Fitting a helical minibinder to RsfS

Covering an exposed sheet and its neighboring helices and loops poses a mixed chemical problem. Nonpolar side chains need shelter from water, while the charges and backbone groups among them need water or a polar partner. The ribosomal silencing factor RsfS from Gammaproteobacteria presented such a site to a 90-residue minibinder. All structures and outcomes here were computed, and none was measured.

Target sequence: MQSKTLREFIIDKLDDLKGDAIVAIDVQGKSDITDCMILCTGTSTRHVSALADNLIQESRLAGIRALGTEGQKLSDWVVIDFGEVIVHVMQEESRRVYELEALWSE

Starting binder: SKEKEFRKILLENLEEYARAGALEEFLQFMFELALELLKEFIREASKIIGEKEAKKEARKLALSFEDIIFDIVLEFVKLRREVKAEEENN

Computed backbone of the complex, before any changes:
């Protein structure tokens, strides 16, 4: 990885597989856990799994090692910890939120 | 408040789930608890401000619960880093 920032690399790989609603949130000064959160939405659990797997594989090939990965069993919300960046790949935001919002459906 | 109750319960359970590496189970727990608290809130508030207004306020509460879940997932990751570091040193 030459001069390209980790944020740019991650966003590029999520975009390569059509990750949706990719947002980078600067959390410096708000959290001591990481500098940045990157949120990305997949359209299904299979899409979330593919996004996460591709990011992990491509980062390894580029010499970037994730510190940890959580949530891949179900792949409805996968978290990939790169240290200075934490990536959330979620099945479309509304699936778990839709279950909560069902309370308003009579 | 329901937000304080939600956060307190999540924090009380965080370490157990994080040490087990059980994010999927913890997410399920967090959303089930959120649903339970939202139903209770709607029931209680409906007696005072009516069902329509209670549901409107519950929607705001649900958004707050989602924000709390993101905060808790970050704490989960922090603990996972610590657990993995301990495992590598042992």
């Amino acid at each position: 990885m030459q001069s390209k920032t980790l944020r740019e690399f991650i966003i590029d790989k999520l975009d390569d597989l059509k990750g949706d609603a990719i947002v980078a949130i600067d959390v410096q000064g708000k959290s001591d856990i990481t500098d940045c959160m990157i949120l990305c939405t997949g359209t299904s659990t299979r899409h979330v799994s593919a996004l996460a797997d591709n990011l992990i594989q491509e980062s390894r090939l580029a010499g970037i090692r994730a510190l940890g990965t959580e949530g891949q069993k179900l792949s409805d919300w996968v978290v990939i910890d790169f240290g200075e960046v934490i990536v959330h790949v979620m099945q479309e935001e509304s699936r778990r939120v839709y279950e909560l919002e069902a309370l308003w459906s009579e | 408040s329901k937000e304080k109750e939600f956060r307190k319960i999540l924090l009380e359970n965080l370490e157990e789930y994080a040490r087990a590496g059980a994010l999927e189970e913890f997410l399920q727990f967090m959303f089930e608890l959120a649903l339970e608290l939202l139903k209770e809130f709607i029931r209680e508030a409906s007696k005072i401000i009516g069902e329509k207004e209670a549901k409107k306020e519950a929607r705001k509460l649900a958004l707050s619960f989602e924000d709390i879940i993101f905060d808790i997932v970050l704490e989960f990751v922090k603990l996972r880093r610590e657990v993995k570091a301990e495992e590598e040193n042992n």

The binder lay against RsfS through its second and third helices. Its nonpolar residues covered target Trp77, Leu100 and Trp104, and its basic residues met target Glu70, Asp81 and Glu101. Each round mutated the parent sequence, meaning the best binder so far, and was compared with it.

Round 1, L27M+F70L, ranked lower. Binder Met27 packed against target Trp77 as the leucine had. In the third helix, Leu70 kept target Trp77 and reached Leu39, but gave up the phenylalanine's contacts with His88 and Met90. Binder Leu38 also left target Leu100. Poorer coverage may have been the cost, though neither mutation was tested alone.

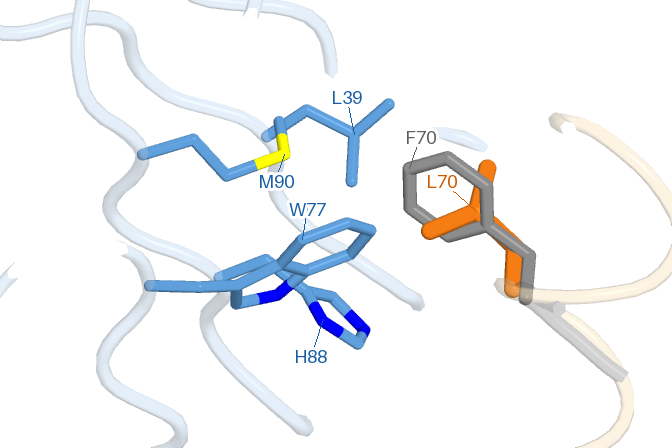
F70L beside target Leu39, Trp77, His88 and Met90, with the old side chain gray, the new one orange and target residues blue. Dashes in these pictures mark polar contacts in a single prediction; the text follows the consensus of the predictions, so the two can differ.

The calculation strongly disfavored E75V+V77N in round 2. In the binder's third helix, Glu75 had only grazed target Ile33, whereas Val77 had rested on target Asp81 and Ile86. The variant could not be placed reliably. A polar amide at a packed valine position seemed the likelier cause, but that remained an inference.

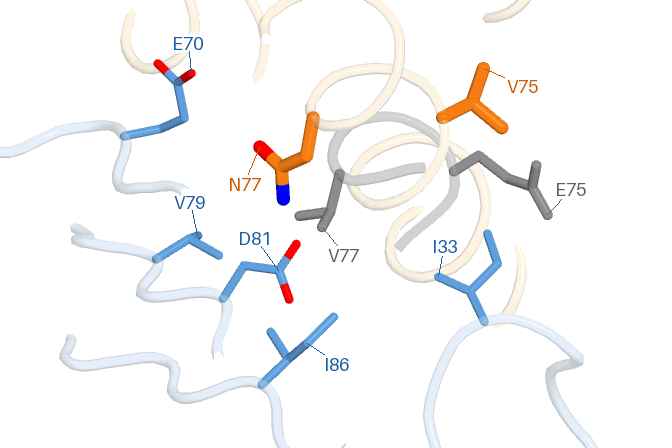
V77N and E75V with target Ile33, Glu70, Val79, Asp81 and Ile86.

Round 3 made R80Q alone, and the predicted effect was strongly negative. Binder Arg80 had lain along target Glu70 and formed a salt bridge with it. With the shorter, neutral glutamine, no dependable binding arrangement emerged, suggesting that this charge pair helped locate the helix on the sheet.

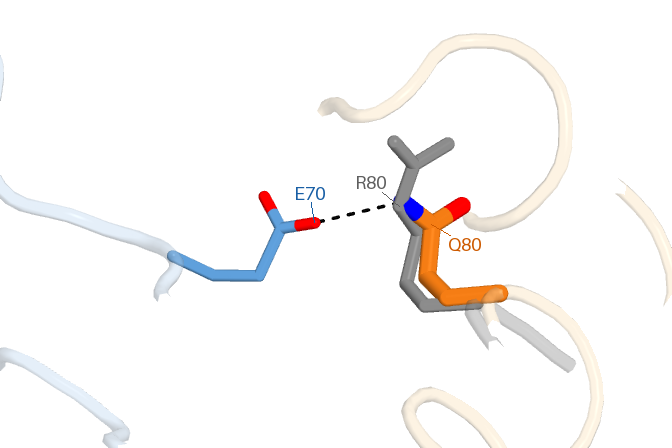
R80Q next to target Glu70.

With F31K in round 4, the modelled interface improved. Phe31, in the binder's second helix, had contacted target Trp77, Arg96 and Leu100. The lysine lay against target Val97 and Tyr98 instead, and binder Leu38 lost target Leu100. A flexible chain with a polar tip may have suited this loop better than a rigid ring. F31K was carried forward.

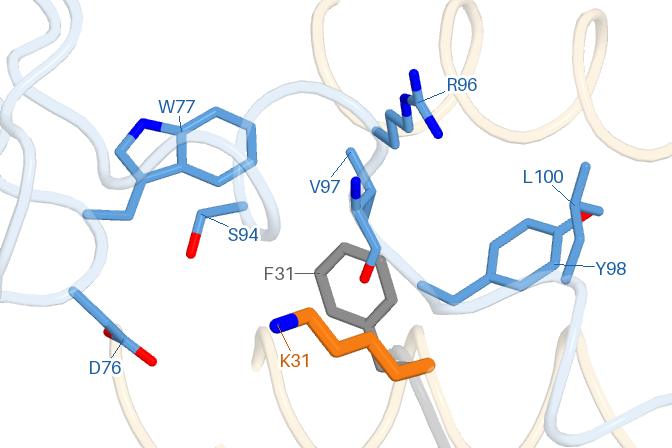
F31K among target Trp77, Ser94, Arg96, Val97, Tyr98 and Leu100.

In round 5, A62V+V73W underperformed in silico by a wide margin. Binder Ala62 had scarcely reached target Tyr98 and Leu100, and the valine met Trp104. Further along the third helix, Trp73 kept target Trp77 and added His88. Binder Leu74 gained target Ile33, but binder Ile69 came off Trp77. The added bulk may have disturbed a close fit even while making new contacts.

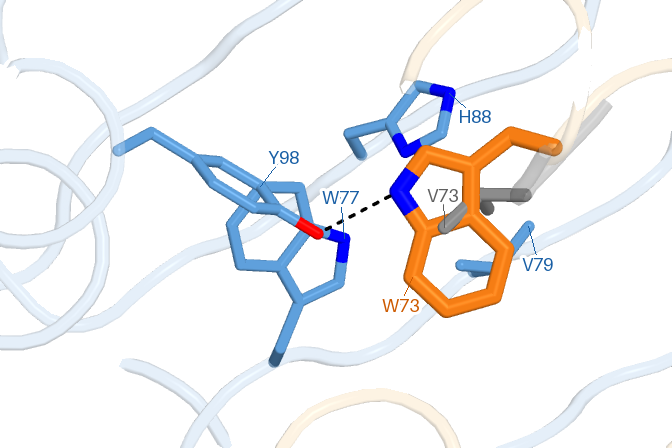
V73W with target Trp77, Val79, His88 and Tyr98.

L23F was favored by the calculation in round 6. Leu23, in the binder's second helix, had sat on target Glu70 and Val79, and phenylalanine kept both while extending to Gly71 and Trp77. The broad ring plausibly covered the sheet more completely. Binder Lys31 also gained a hydrogen bond to the backbone of target Ser94, and binder Ala34 met target Val97. L23F joined the parent sequence.

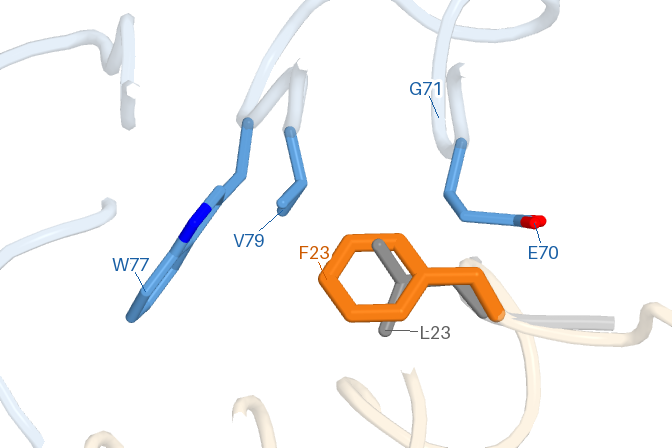
L23F with target Glu70, Gly71, Trp77 and Val79.

Round 7 brought L74I+R80H, and the modelled interface deteriorated sharply. Binder residue 74 stayed on target Met37 but exchanged Ile86 for Ile33. Binder His80 offered target Glu70 a hydrogen bond in place of the salt bridge. Nearby, binder Val77 lost target Ile86, and binder Arg81 lost its bond to the Gly83 backbone. Given round 3, removing Arg80 was a likely cause, although the branched isoleucine may have contributed.

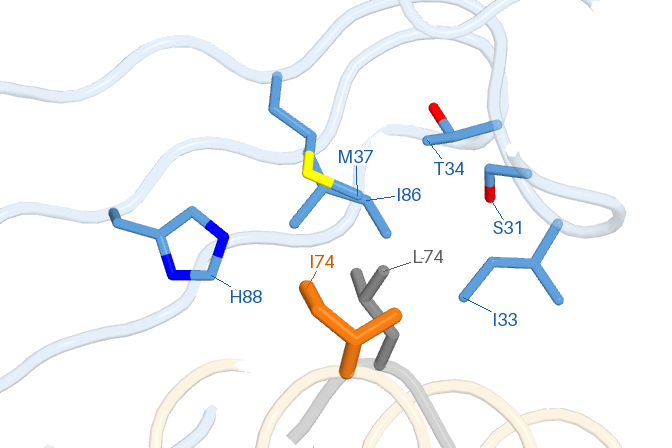
L74I near target Ile33, Met37, Ile86 and His88.

G21Q+F65I left the ranking about the same in round 8. Gln21, in a binder loop, only brushed target Thr69 and Glu70, hardly more than glycine had. Binder Phe65 had skimmed target Val97, and isoleucine found no lasting partner. Elsewhere, hydrogen bonds to the target backbone at Ser94 and Val97 disappeared while packing on Tyr98 and Trp77 grew, perhaps in compensation. Neither mutation was kept.

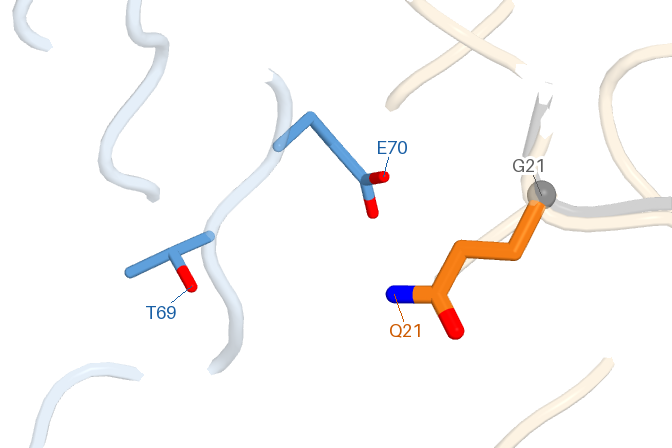
G21Q beside target Thr69 and Glu70.

In round 9, the predicted effect of E75D was negligible. Shortening this binder side chain removed a glancing contact with target Ile33, which binder Val77 now touched. The charge was conserved at an apparently peripheral position, and the parent sequence stood.

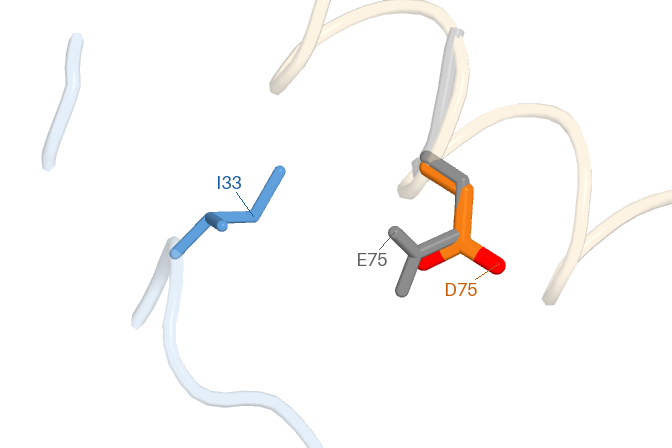
E75D with target Ile33.

Round 10, K39H, ranked about level with the parent sequence and was not retained. In the binder's second helix, histidine settled against target Leu103, which lysine had hardly reached, while binder Glu24 lost its packing on target Lys73. The closer contact brought no evident net benefit.

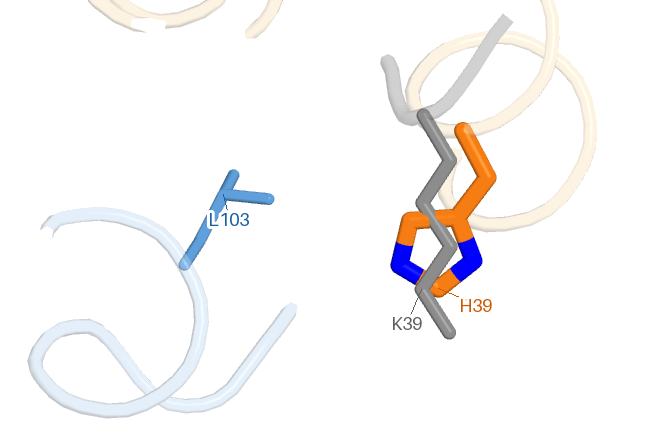
K39H next to target Leu103.

E66L was disfavored by the calculation in round 11. Glu66, in the binder's third helix, had lain against target Arg96 and Val97 and hydrogen-bonded to the Val97 backbone. Leucine made no consistent contact, and binder Lys31 and Ala34 also released target Ser94 and Val97. The carboxylate probably helped hold this loop through polar interactions that a hydrocarbon could not supply.

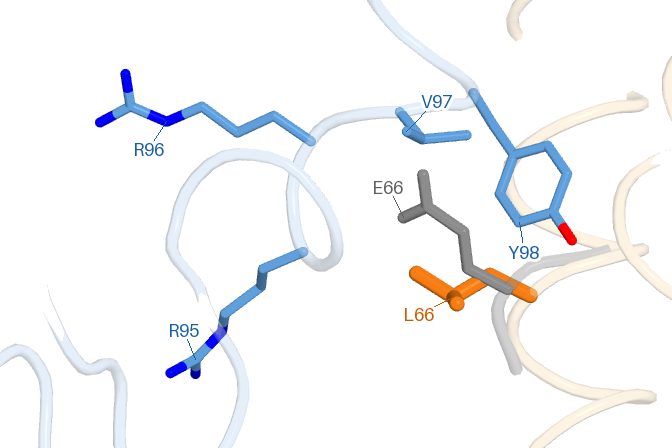
E66L beside target Arg95, Arg96, Val97 and Tyr98.

Round 12 combined F70M+K84R, which outperformed the parent sequence in silico. Binder Met70 retained target Trp77 and His88 but lost the ring's contacts with Leu39 and Met90. Binder Lys84 had by now only skirted the target strand from Leu67 to Glu70. Arginine engaged it, packing on Gly68, hydrogen-bonding to the Thr69 backbone and forming a salt bridge with Glu70. The guanidinium's reach offered an attractive explanation, but methionine's flexibility could also have helped. Both mutations were carried forward.

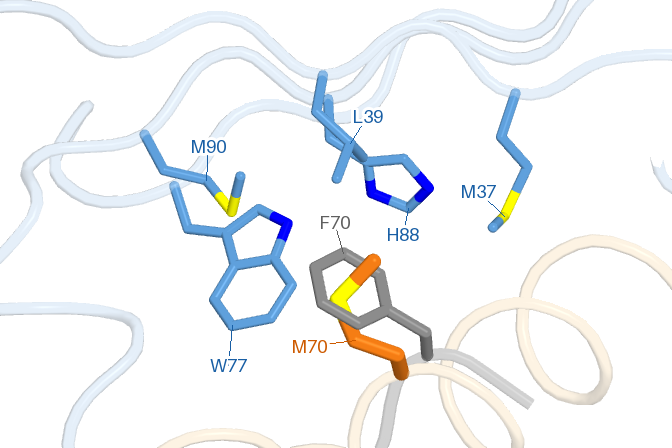
F70M among target Met37, Leu39, Trp77, His88 and Met90.

The calculation was indifferent to I42V in round 13. Both side chains reached target Trp104 from the binder's second helix, so the extra carbon appeared dispensable. The parent sequence kept isoleucine.

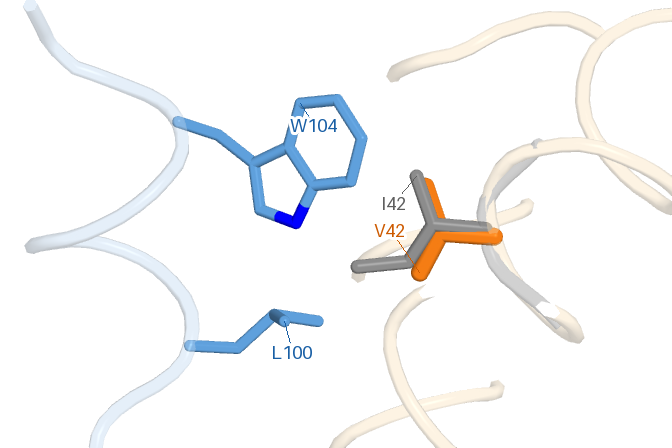
I42V with target Leu100 and Trp104.

In round 14, E24D+L38I made little predicted difference. Binder Glu24 had contacted target Gly71, Lys73 and Leu74, bonding to the Lys73 backbone. The shorter aspartate touched only Leu74 and bonded to its backbone instead. Binder residue 38 moved from target Leu100 to Tyr98, while binder Phe23 and Ile42 lost target Gly71 and Trp104, respectively. The contacts did not explain why these losses were tolerated. Neither mutation was adopted.

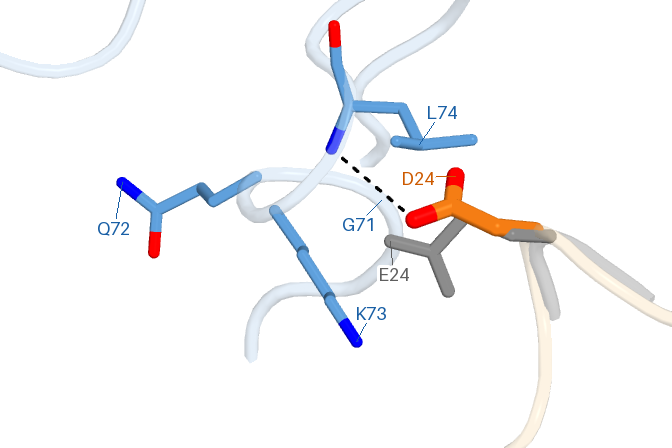
E24D beside target Gly71, Gln72, Lys73 and Leu74.

E24D+K78Q performed much like the parent sequence in silico in round 15, and was set aside. Binder Asp24 repeated its shift to target Leu74. Binder Gln78 stayed on target Ile33 but lacked the lysine's salt bridge to Asp32. That charge pair apparently mattered less than the one made by binder Arg80.

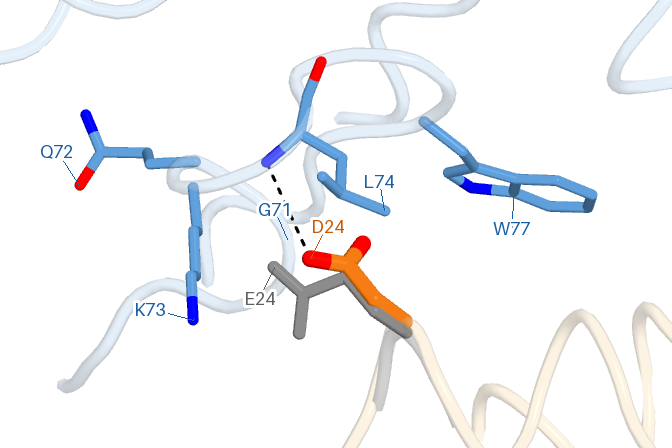
E24D with target Gly71, Gln72, Lys73, Leu74 and Trp77.

Round 16, K31R+L74D, ranked lower. Binder Arg31 traded the lysine's backbone bond at target Ser94 for a salt bridge with Asp76. Binder Leu74 had covered target Ile33, Met37 and Ile86, whereas aspartate kept only Ile33. Binder Val77 also lost Ile86, and binder Glu75 came near the like charge of target Asp32. Putting a carboxylate on a nonpolar patch was a plausible penalty, though its effect could not be separated from the arginine's.

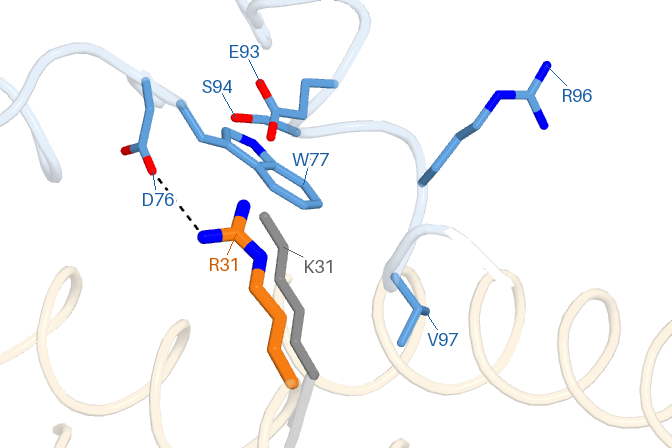
K31R among target Asp76, Trp77, Glu93, Ser94, Arg96 and Val97.

The best design overall was the round 12 variant, carrying L23F+F31K+F70M+K84R. It ranked far higher than the start, and its interface was predicted with confidence.

Final binder: SKEKEFRKILLENLEEYARAGAFEEFLQFMKELALELLKEFIREASKIIGEKEAKKEARKLALSFEDIIMDIVLEFVKLRREVRAEEENN

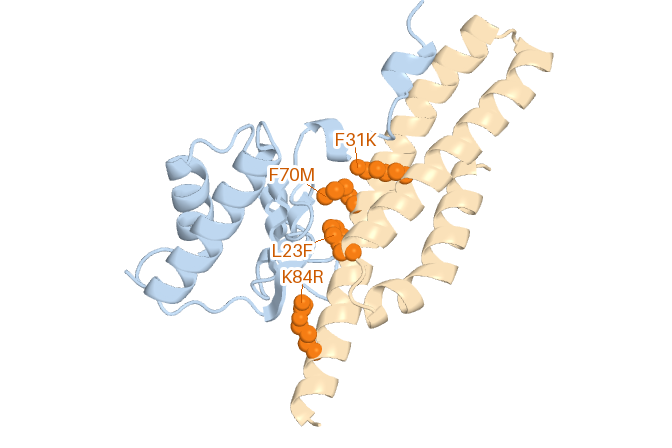
The whole final complex, with the target pale blue, the binder pale orange and side chains that differ from the start as orange spheres.

Taken together, the predictions favored nonpolar coverage of the sheet, bordered by well-placed polar groups. Binder Phe23, Leu27, Ile69, Met70 and Val73 surrounded target Trp77, with an aromatic ring preferred to leucine at 23. Aliphatic binder residues at 74 and 77 covered target Ile33 and Ile86, while binder Leu38, Ile42 and Ala58 met the target helix bearing Leu100 and Trp104. On the polar side, binder arginines at 80 and 84 paired with target Glu70, and Arg81 with target Asp81. The target's Ser94 to Val97 segment was best served by lysine at binder position 31 and glutamate at 66.

The predictions argued against removing binder Arg80 or making position 66 nonpolar. Less certainly, because those mutations came in pairs, they disfavored polar residues at 74 and 77 and added bulk at 62 and 73. Binder positions 21, 24, 38, 39, 42, 65, 75 and 78 each tolerated a substitution with no predicted gain.